The target is a small protein annotated as a probable Fe(2+)-trafficking protein. Its binding site combines a loop, a helical face, and a pair of methionines leading into a further helix.

Target sequence: MTRTVLCRKYKEELPGLERPPYPGAKGEDIYNHVSQQAWGDWQKHQTLLINERRLNMMNAEDRKFLQGEMDKYLSGEEYAKADGYVPPAE

The binder is a helical minibinder of 89 residues, starting from this sequence: SFIKKLIRMLADNFREEFEKNKDLEQLSGELKEFIMFIFDEIEKNPGEISKKIEKKLQKALKKFLKNPEDKESIEEFLDKLEEIADEED

The two are predicted to dock like this:
């Protein structure tokens, strides 16, 4: 029996992950709001980013960059163009 | 140690998925996500594991990344993670 979630990216009920991808609040958020399909699509995009930008997964700044890209990729995004929120840029 | 428990969890969860013959590209990506989570936890908790263990983890990761979607490479990485998880600090 496959559980479903209302996928944040594709905005419809789709098969969800069988377990959180990792522990913690971020993992639970993905488990509850991101479909298997969206997660798999992100994995392909992540691989391209790592290779094209020569990111080092042992480097903390590179991991933070990937997290930011993940959040944008999985957000369901384009309604967000109208937001007045500007993320902290430092 | 908490970090060793995370390494064990990574190894156990992904060994199960590997034996189910899951899509190797997807499995590889999910491994990368979990291992990056572990490295973040190592940085937040300095001294939680020895430098010996951390270095072994880094070496295993570097080898895996040479062929991250190769079935043998994934299996060897999982084998090494299991070994590291059982090792005394």
């Amino acid at each position: 029996m496959t559980r479903t979630v209302l996928c944040r990216k594709y905005k419809e009920e789709l098969p969800g992950l069988e377990r959180p991808p990792y522990p913690g609040a971020k993992g639970e958020d993905i488990y509850n709001h991101v479909s298997q399909q969206a997660w798999g699509d992100w994995q392909k995009h992540q691989t391209l980013l790592i290779n094209e930008r020569r990111l080092n997964m042992m480097n903390a700044e590179d991991r933070k960059f990937l997290q930011g890209e993940m959040d944008k990729y999985l957000s369901g995004e384009e309604y967000a163009k109208a937001d007045g929120y500007v993320p902290p840029a430092e | 140690s908490f970090i060793k428990k995370l390494i064990r969890m990574l190894a156990d969860n992904f060994r199960e998925e590997f034996e189910k013959n899951k899509d190797l590209e997807q499995l590889s990506g999910e491994l990368k996500e979990f291992i990056m989570f572990i490295f973040d936890e190592i940085e937040k908790n300095p001294g939680e594991i020895s430098k010996k263990i951390e270095k072994k983890l880094q070496k295993a990761l570097k080898k895996f990344l040479k062929n991250p979607e190769d079935k043998e490479s994934i299996e060897e990485f999982l084998d090494k993670l299991e070994e590291i998880a059982d090792e005394e600090d």

On the target, the loop carries R19, P21, Y22 and P23, the helical face runs from W39 to I50, and M57 and M58 lie ahead of R63 and L66. The binder's second helix makes most of the contact, flanked by its first and third. All structures and outcomes here come from a structure prediction model, and none has been tested experimentally. Each step is compared with the baseline, the best design so far.

## Step 1: position 32

What does K32->I do in the binder's second helix? Predicted affinity falls, so the starting design remains the baseline. Isoleucine rests against target M57 just as lysine does, while binder D40 stops packing against target R63. The more hydrophobic side chain finds no new partner, and its branching may fit less well than lysine's flexible chain.

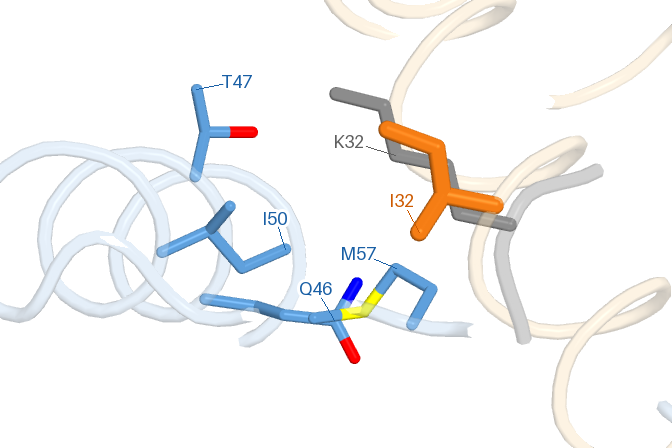
K32->I is shown with target Q46, T47, I50 and M57, with the old side chain gray, the new one orange and target residues blue. Throughout, dashed lines are the polar contacts of just the one model drawn; the text counts only contacts that most of the models share.

## Step 2: positions 30 and 39

How does the binder fare with E30->Y + F39->I, both in the second helix? It comes out behind in the prediction, and the pair is dropped. Tyrosine gives up a backbone hydrogen bond with target Q43, instead lying against target L17, R19 and P21 and bonding to the backbone of E18. Isoleucine keeps phenylalanine's partners, target M58 and R63. Binder M9 leaves target P23, and binder E16 loses its salt bridge to target R19. Either substitution could be responsible.

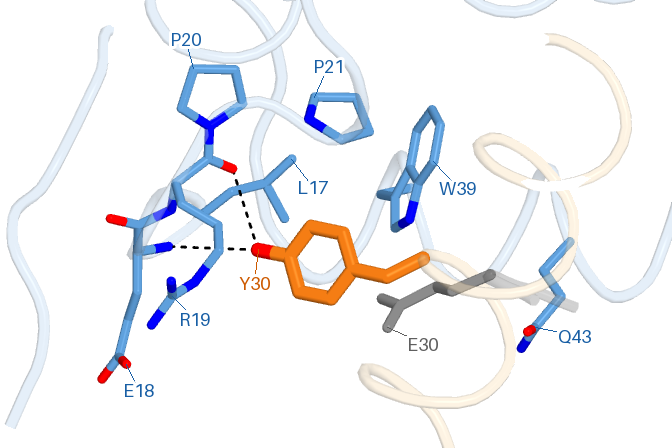
E30->Y is shown with target L17, E18, R19, P21, W39 and Q43.

## Step 3: positions 17 and 58

Now take E17->D + Q58->R, in the first and third helices: what follows? Predicted affinity rises, and both enter the baseline. The shorter aspartate keeps the salt bridge to target R19 without sitting close to the like charge of target E18. Arginine lies against target M58, as glutamine does. Less repulsion is a plausible reason for the gain, which comes despite binder E16 losing its bridge to target R19, but neither substitution is tested alone.

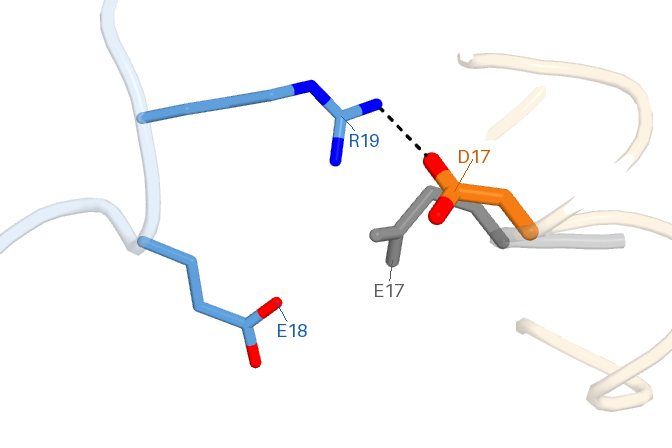
E17->D is shown with target E18 and R19.

## Step 4: positions 26 and 37

Where does Q26->I + F37->Y, in the second helix, leave the design? It comes out ahead in the prediction and becomes the baseline. Glutamine only grazes target Q43, whereas isoleucine settles against target G40 and K44. Tyrosine keeps the ring contact with target Y22 and P23 and adds a hydrogen bond to the P23 backbone, which its hydroxyl makes possible. Binder E30 also engages target W39. Both substitutions look useful, though their shares cannot be separated.

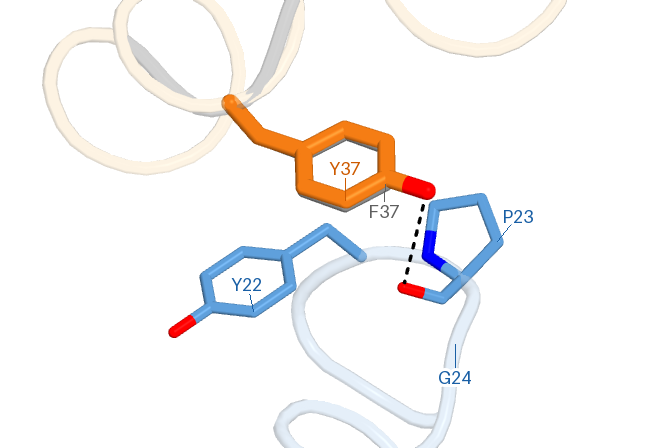
F37->Y is shown with target Y22, P23 and G24.

## Step 5: position 6

Does a change of isomer, L6->I in the first helix, matter? Predicted affinity falls, and leucine stays. Both side chains touch target P23, but binder F34 loses its packing on target Y22 and P23. Moving the branch nearer the backbone may disturb how the binder's side chains fit around this loop, and new hydrogen bonds to target Q46 and T47 do not compensate.

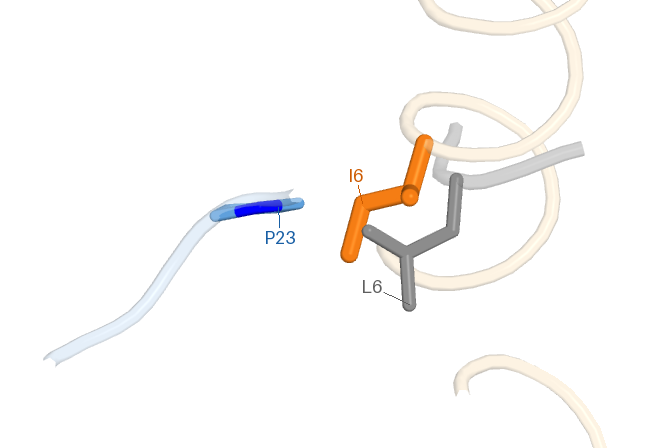
L6->I is shown with target P23.

## Step 6: position 32

What does K32->I do on the present baseline? The design comes out behind in the prediction, so lysine is kept. Isoleucine now reaches target I50 as well as M57, yet binder D40 again stops packing against target R63. Extra hydrophobic contact at one position need not improve the whole interface.

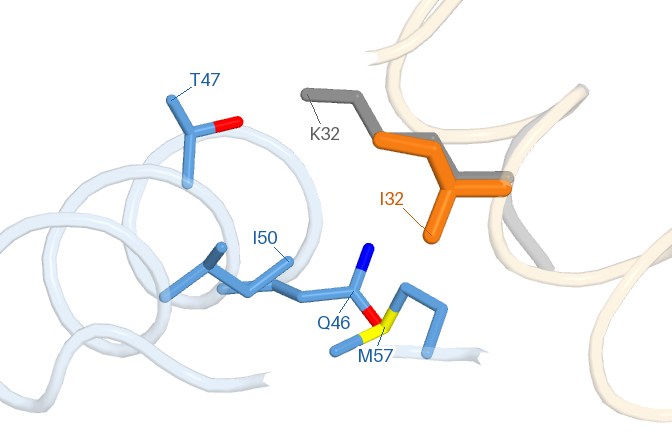
K32->I is shown with target Q46, T47, I50 and M57.

## Step 7: position 33

What happens with E33->S, midway along the second helix? Predicted affinity rises, and serine joins the baseline. Glutamate lies against target Y22, W39 and Q46 and hydrogen-bonds to W42; serine instead bonds to target Q43 and Q46. Nearby, binder G29 gains a backbone hydrogen bond with target Q46, and binder K32 bonds to target T47. A small polar residue probably lets the helix seat better while avoiding the cost of partly burying a charge.

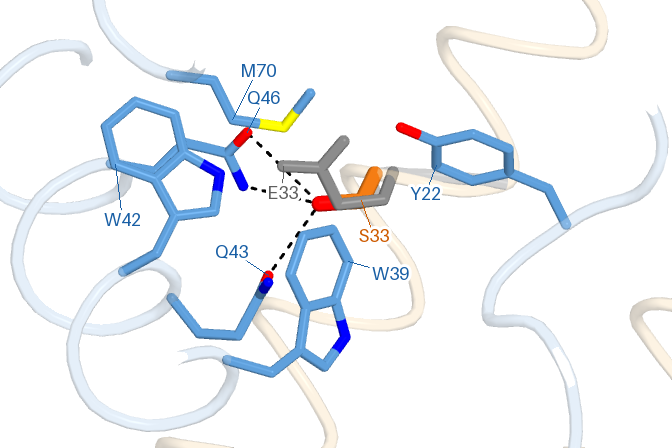
E33->S is shown with target Y22, W39, W42, Q43, Q46 and M70.

## Step 8: position 34

And one residue along, what does F34->L bring? It comes out behind in the prediction and is set aside. Phenylalanine spans target P21, Y22 and P23, while leucine reaches only Y22. Binder M9 also loses target P23, and binder Y37 loses its hydrogen bond there. Aromatic faces pack well against proline rings, so this ring may support the whole cluster.

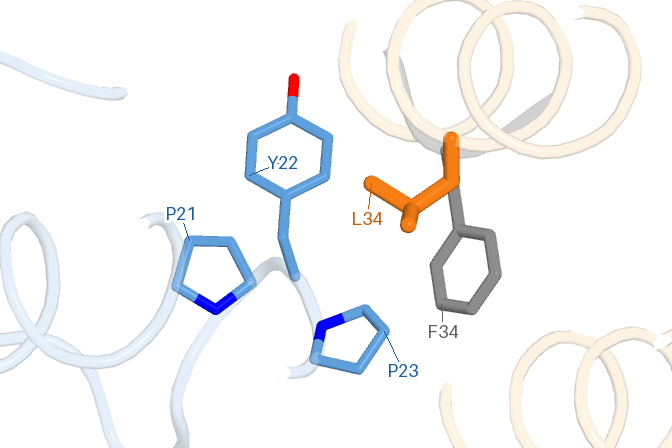
F34->L is shown with target P21, Y22 and P23.

## Step 9: positions 34 and 69

How about F34->V + E69->F, the latter in a binder loop? Predicted affinity falls, leaving the baseline unchanged. Valine merely brushes target P21 and Y22, and position 69 hardly reaches target T47 with either side chain. Losing the ring at 34 is a likely cost, consistent with step 8, although the loop substitution may contribute.

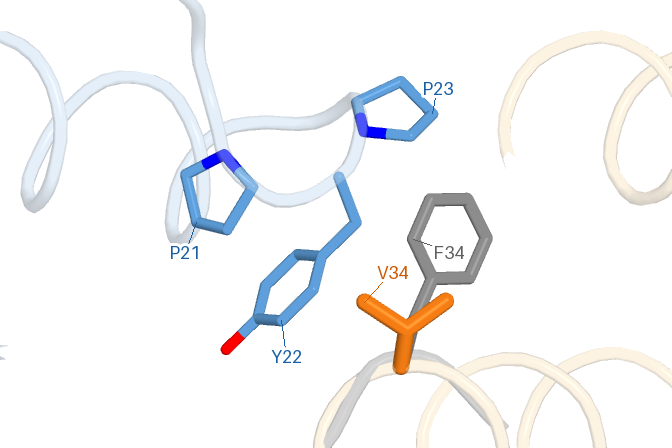
F34->V is shown with target P21, Y22 and P23.

## Step 10: positions 32 and 33

What comes of changing neighbors together, K32->N + S33->I? The design comes out far behind in the prediction, and neither is kept. Asparagine stays on target M57 but hydrogen-bonds to Q46 instead of T47. Isoleucine trades serine's bonds to target Q43 and Q46 for packing against Y22, W39 and M70. Binder E25 and D40 lose their packing on target K44 and R63, respectively. Bulk at 33 may shift the helix, but the loss belongs to the pair.

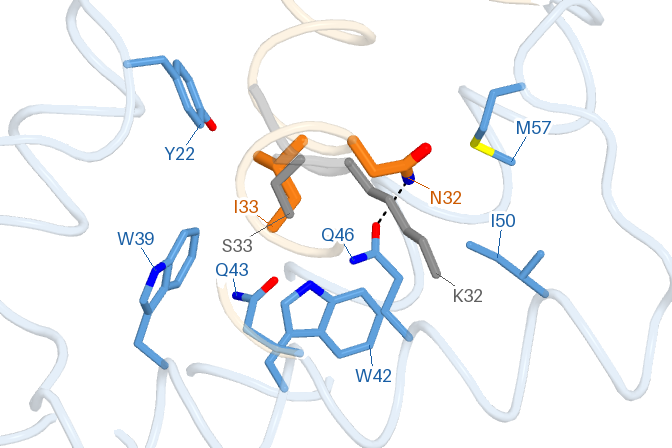
K32->N + S33->I is shown with target Y22, W39, W42, Q43, Q46, I50 and M57.

## Step 11: position 61

What is the effect of L61->F in the third helix? Predicted affinity holds about steady, and the baseline keeps leucine. The ring covers target M57 in addition to M58, while the hydrogen bonds from binder G29 and K32 to target Q46 and T47 disappear. Gains and losses may simply cancel.

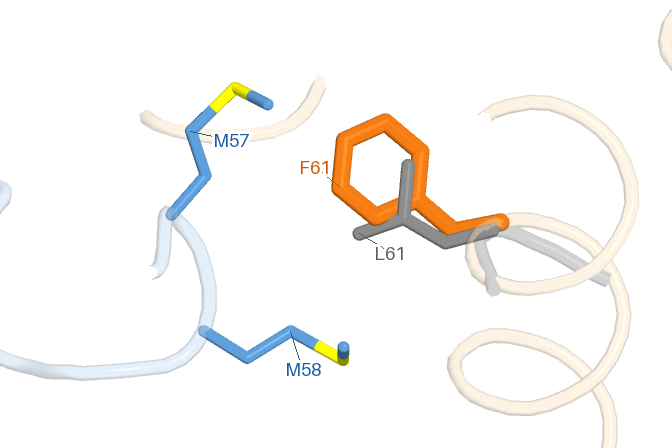
L61->F is shown with target M57 and M58.

## Step 12: position 43

Does shortening an acid, E43->D in the second helix, make a difference? The two designs come out roughly level in the prediction, so glutamate stays. Either forms a salt bridge to target R63, whose long, flexible side chain can presumably accommodate both lengths.

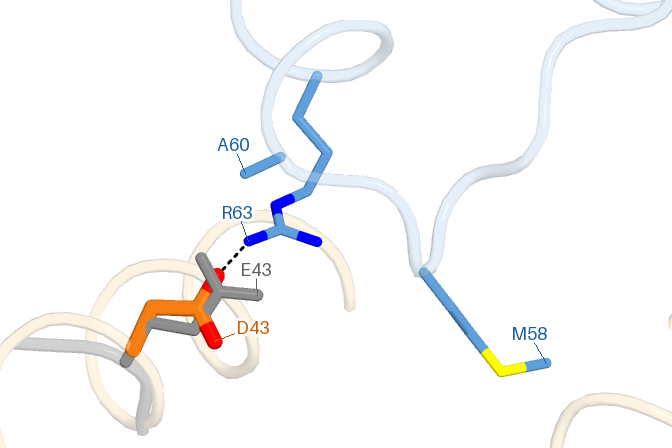
E43->D is shown with target M58, A60 and R63.

## Step 13: positions 14 and 32

How does F14->V + K32->E, in the first and second helices, turn out? Predicted affinity falls, and the pair is discarded. Valine loses phenylalanine's faint touch on target R19. Glutamate stays against target M57 but lacks lysine's bond to T47. Binder N13 loses its backbone hydrogen bond with target R19, and binder I26 leaves target G40 and K44. New salt bridges to target E18 and R19 do not make up for this, and the cause could lie with either substitution.

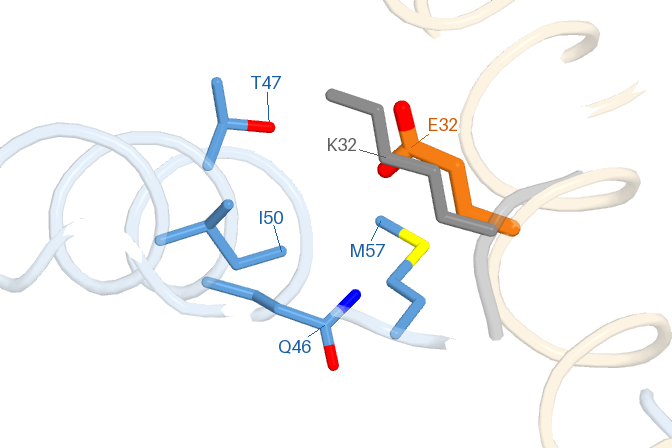
K32->E is shown with target Q46, T47, I50 and M57.

## Step 14: positions 9 and 30

What do two leucines, M9->L + E30->L, do to the first and second helices? Predicted affinity falls sharply, and the baseline stands. Leucine 9 scarcely reaches target P23, which the longer methionine packs against. Leucine 30 still lies on target W39 and Q43, but the backbone hydrogen bond with Q43 goes, as does the one between binder G29 and target Q46. Two parts of the interface appear to loosen, and their effects cannot be told apart.

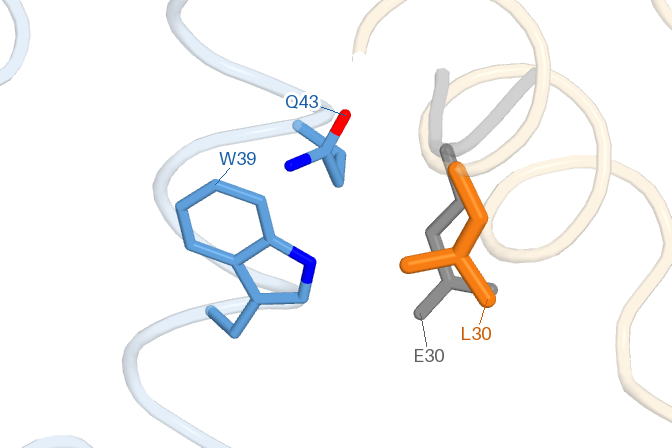
E30->L is shown with target W39 and Q43.

## Step 15: positions 32 and 35

How does the second helix take two rings, K32->H + I35->F? This design lands far behind in the prediction and is not carried forward. Histidine contacts target I50 and M57 but loses the bond to T47. Position 35 stays marginal, skimming target R63 instead of M57. Binder F34 comes off target Y22 and P23, binder M36 comes off target M57, and binder R58 nears the like charge of target R63. Together, the rings may displace the helix.

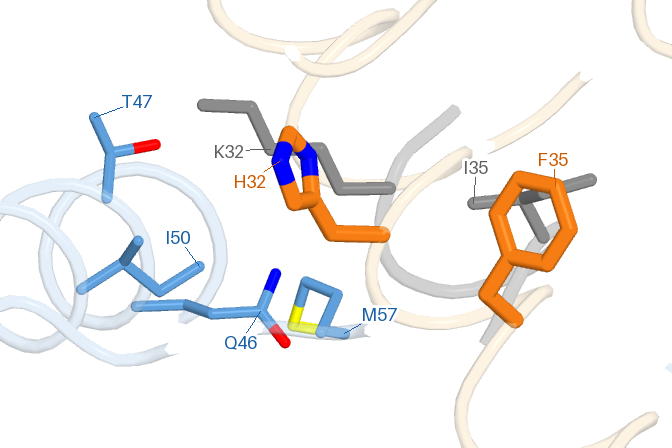
K32->H + I35->F is shown with target Q46, T47, I50 and M57.

## Step 16: position 69

What does E69->W do in the binder's loop? Predicted affinity falls, so glutamate remains. It barely reaches target T47, and tryptophan makes no lasting target contact. Binder K32 loses its bond to target T47, but that also happens in step 11 with little effect. The contacts do not explain this result well.

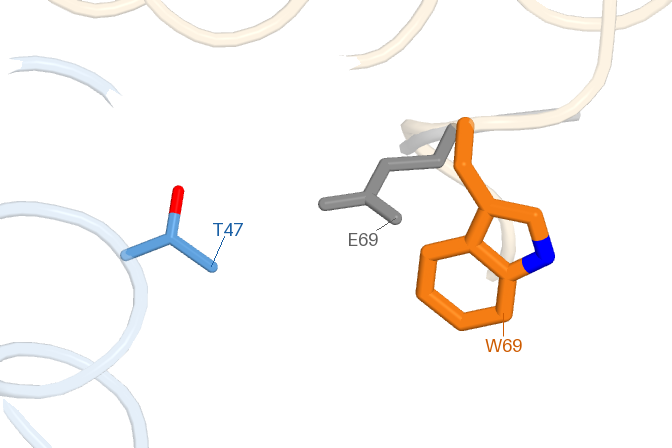
E69->W is shown with target T47.

## Step 17: position 39

What follows from F39->N in the second helix? Predicted affinity falls steeply, and phenylalanine is retained. Asparagine still touches target R63 but loses M58. Binder M36 slips off target M57, and binder F34 off target Y22 and P23. A large nonpolar ring suits methionine and the flank of arginine, and these distant losses suggest that it also steadies the helix.

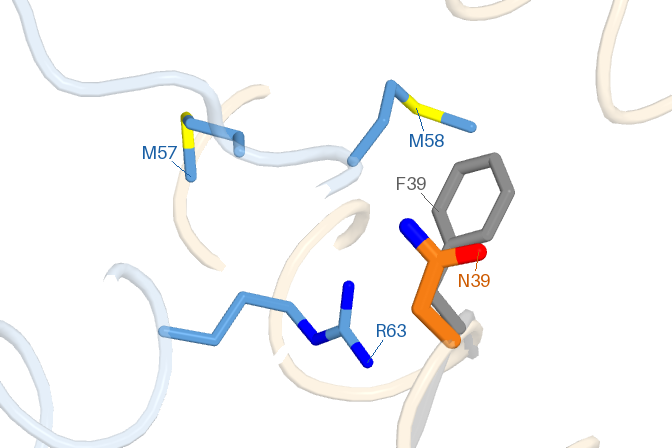
F39->N is shown with target M57, M58 and R63.

## What the target wants

The best design is the baseline from step 7, carrying E17->D + Q26->I + E33->S + F37->Y + Q58->R. It comes out far ahead of the start in the prediction, and its interface is modelled with confidence.

Its sequence is: SFIKKLIRMLADNFREDFEKNKDLEILSGELKSFIMYIFDEIEKNPGEISKKIEKKLRKALKKFLKNPEDKESIEEFLDKLEEIADEED

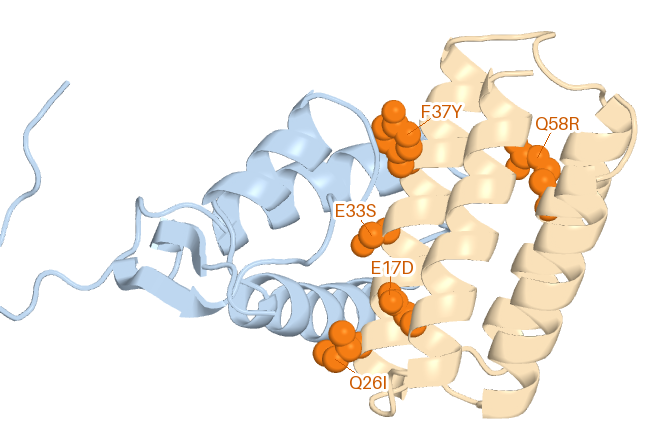
The whole final complex is shown with the target pale blue, the binder pale orange, and the side chains that differ from the start as orange spheres.

The predictions favor a second helix held at two hydrophobic patches. At the target's P21, Y22 and P23, they favor aromatic rings at binder positions 34 and 37, supported by L6 and M9. At target M57 and M58, they favor binder F39, alongside M36 and the third helix, where position 61 accepts leucine or phenylalanine.

Between the patches, the predictions favor a small polar serine at binder position 33, facing target Q43 and Q46, and lysine at 32. Acids complement the target's arginines: binder D17 meets R19, while binder D40 and either acid at 43 meet R63. Binder D17, I26, Y37 and R58 arrive in pairs, so their individual value is less certain.

The predictions argue against shrinking the rings at binder positions 34 and 39, putting isoleucine at 6 or 32, and placing a large aromatic residue at 69, where it finds little to hold. Added hydrophobic contact is a poor guide when it comes at the expense of the interface's existing fit.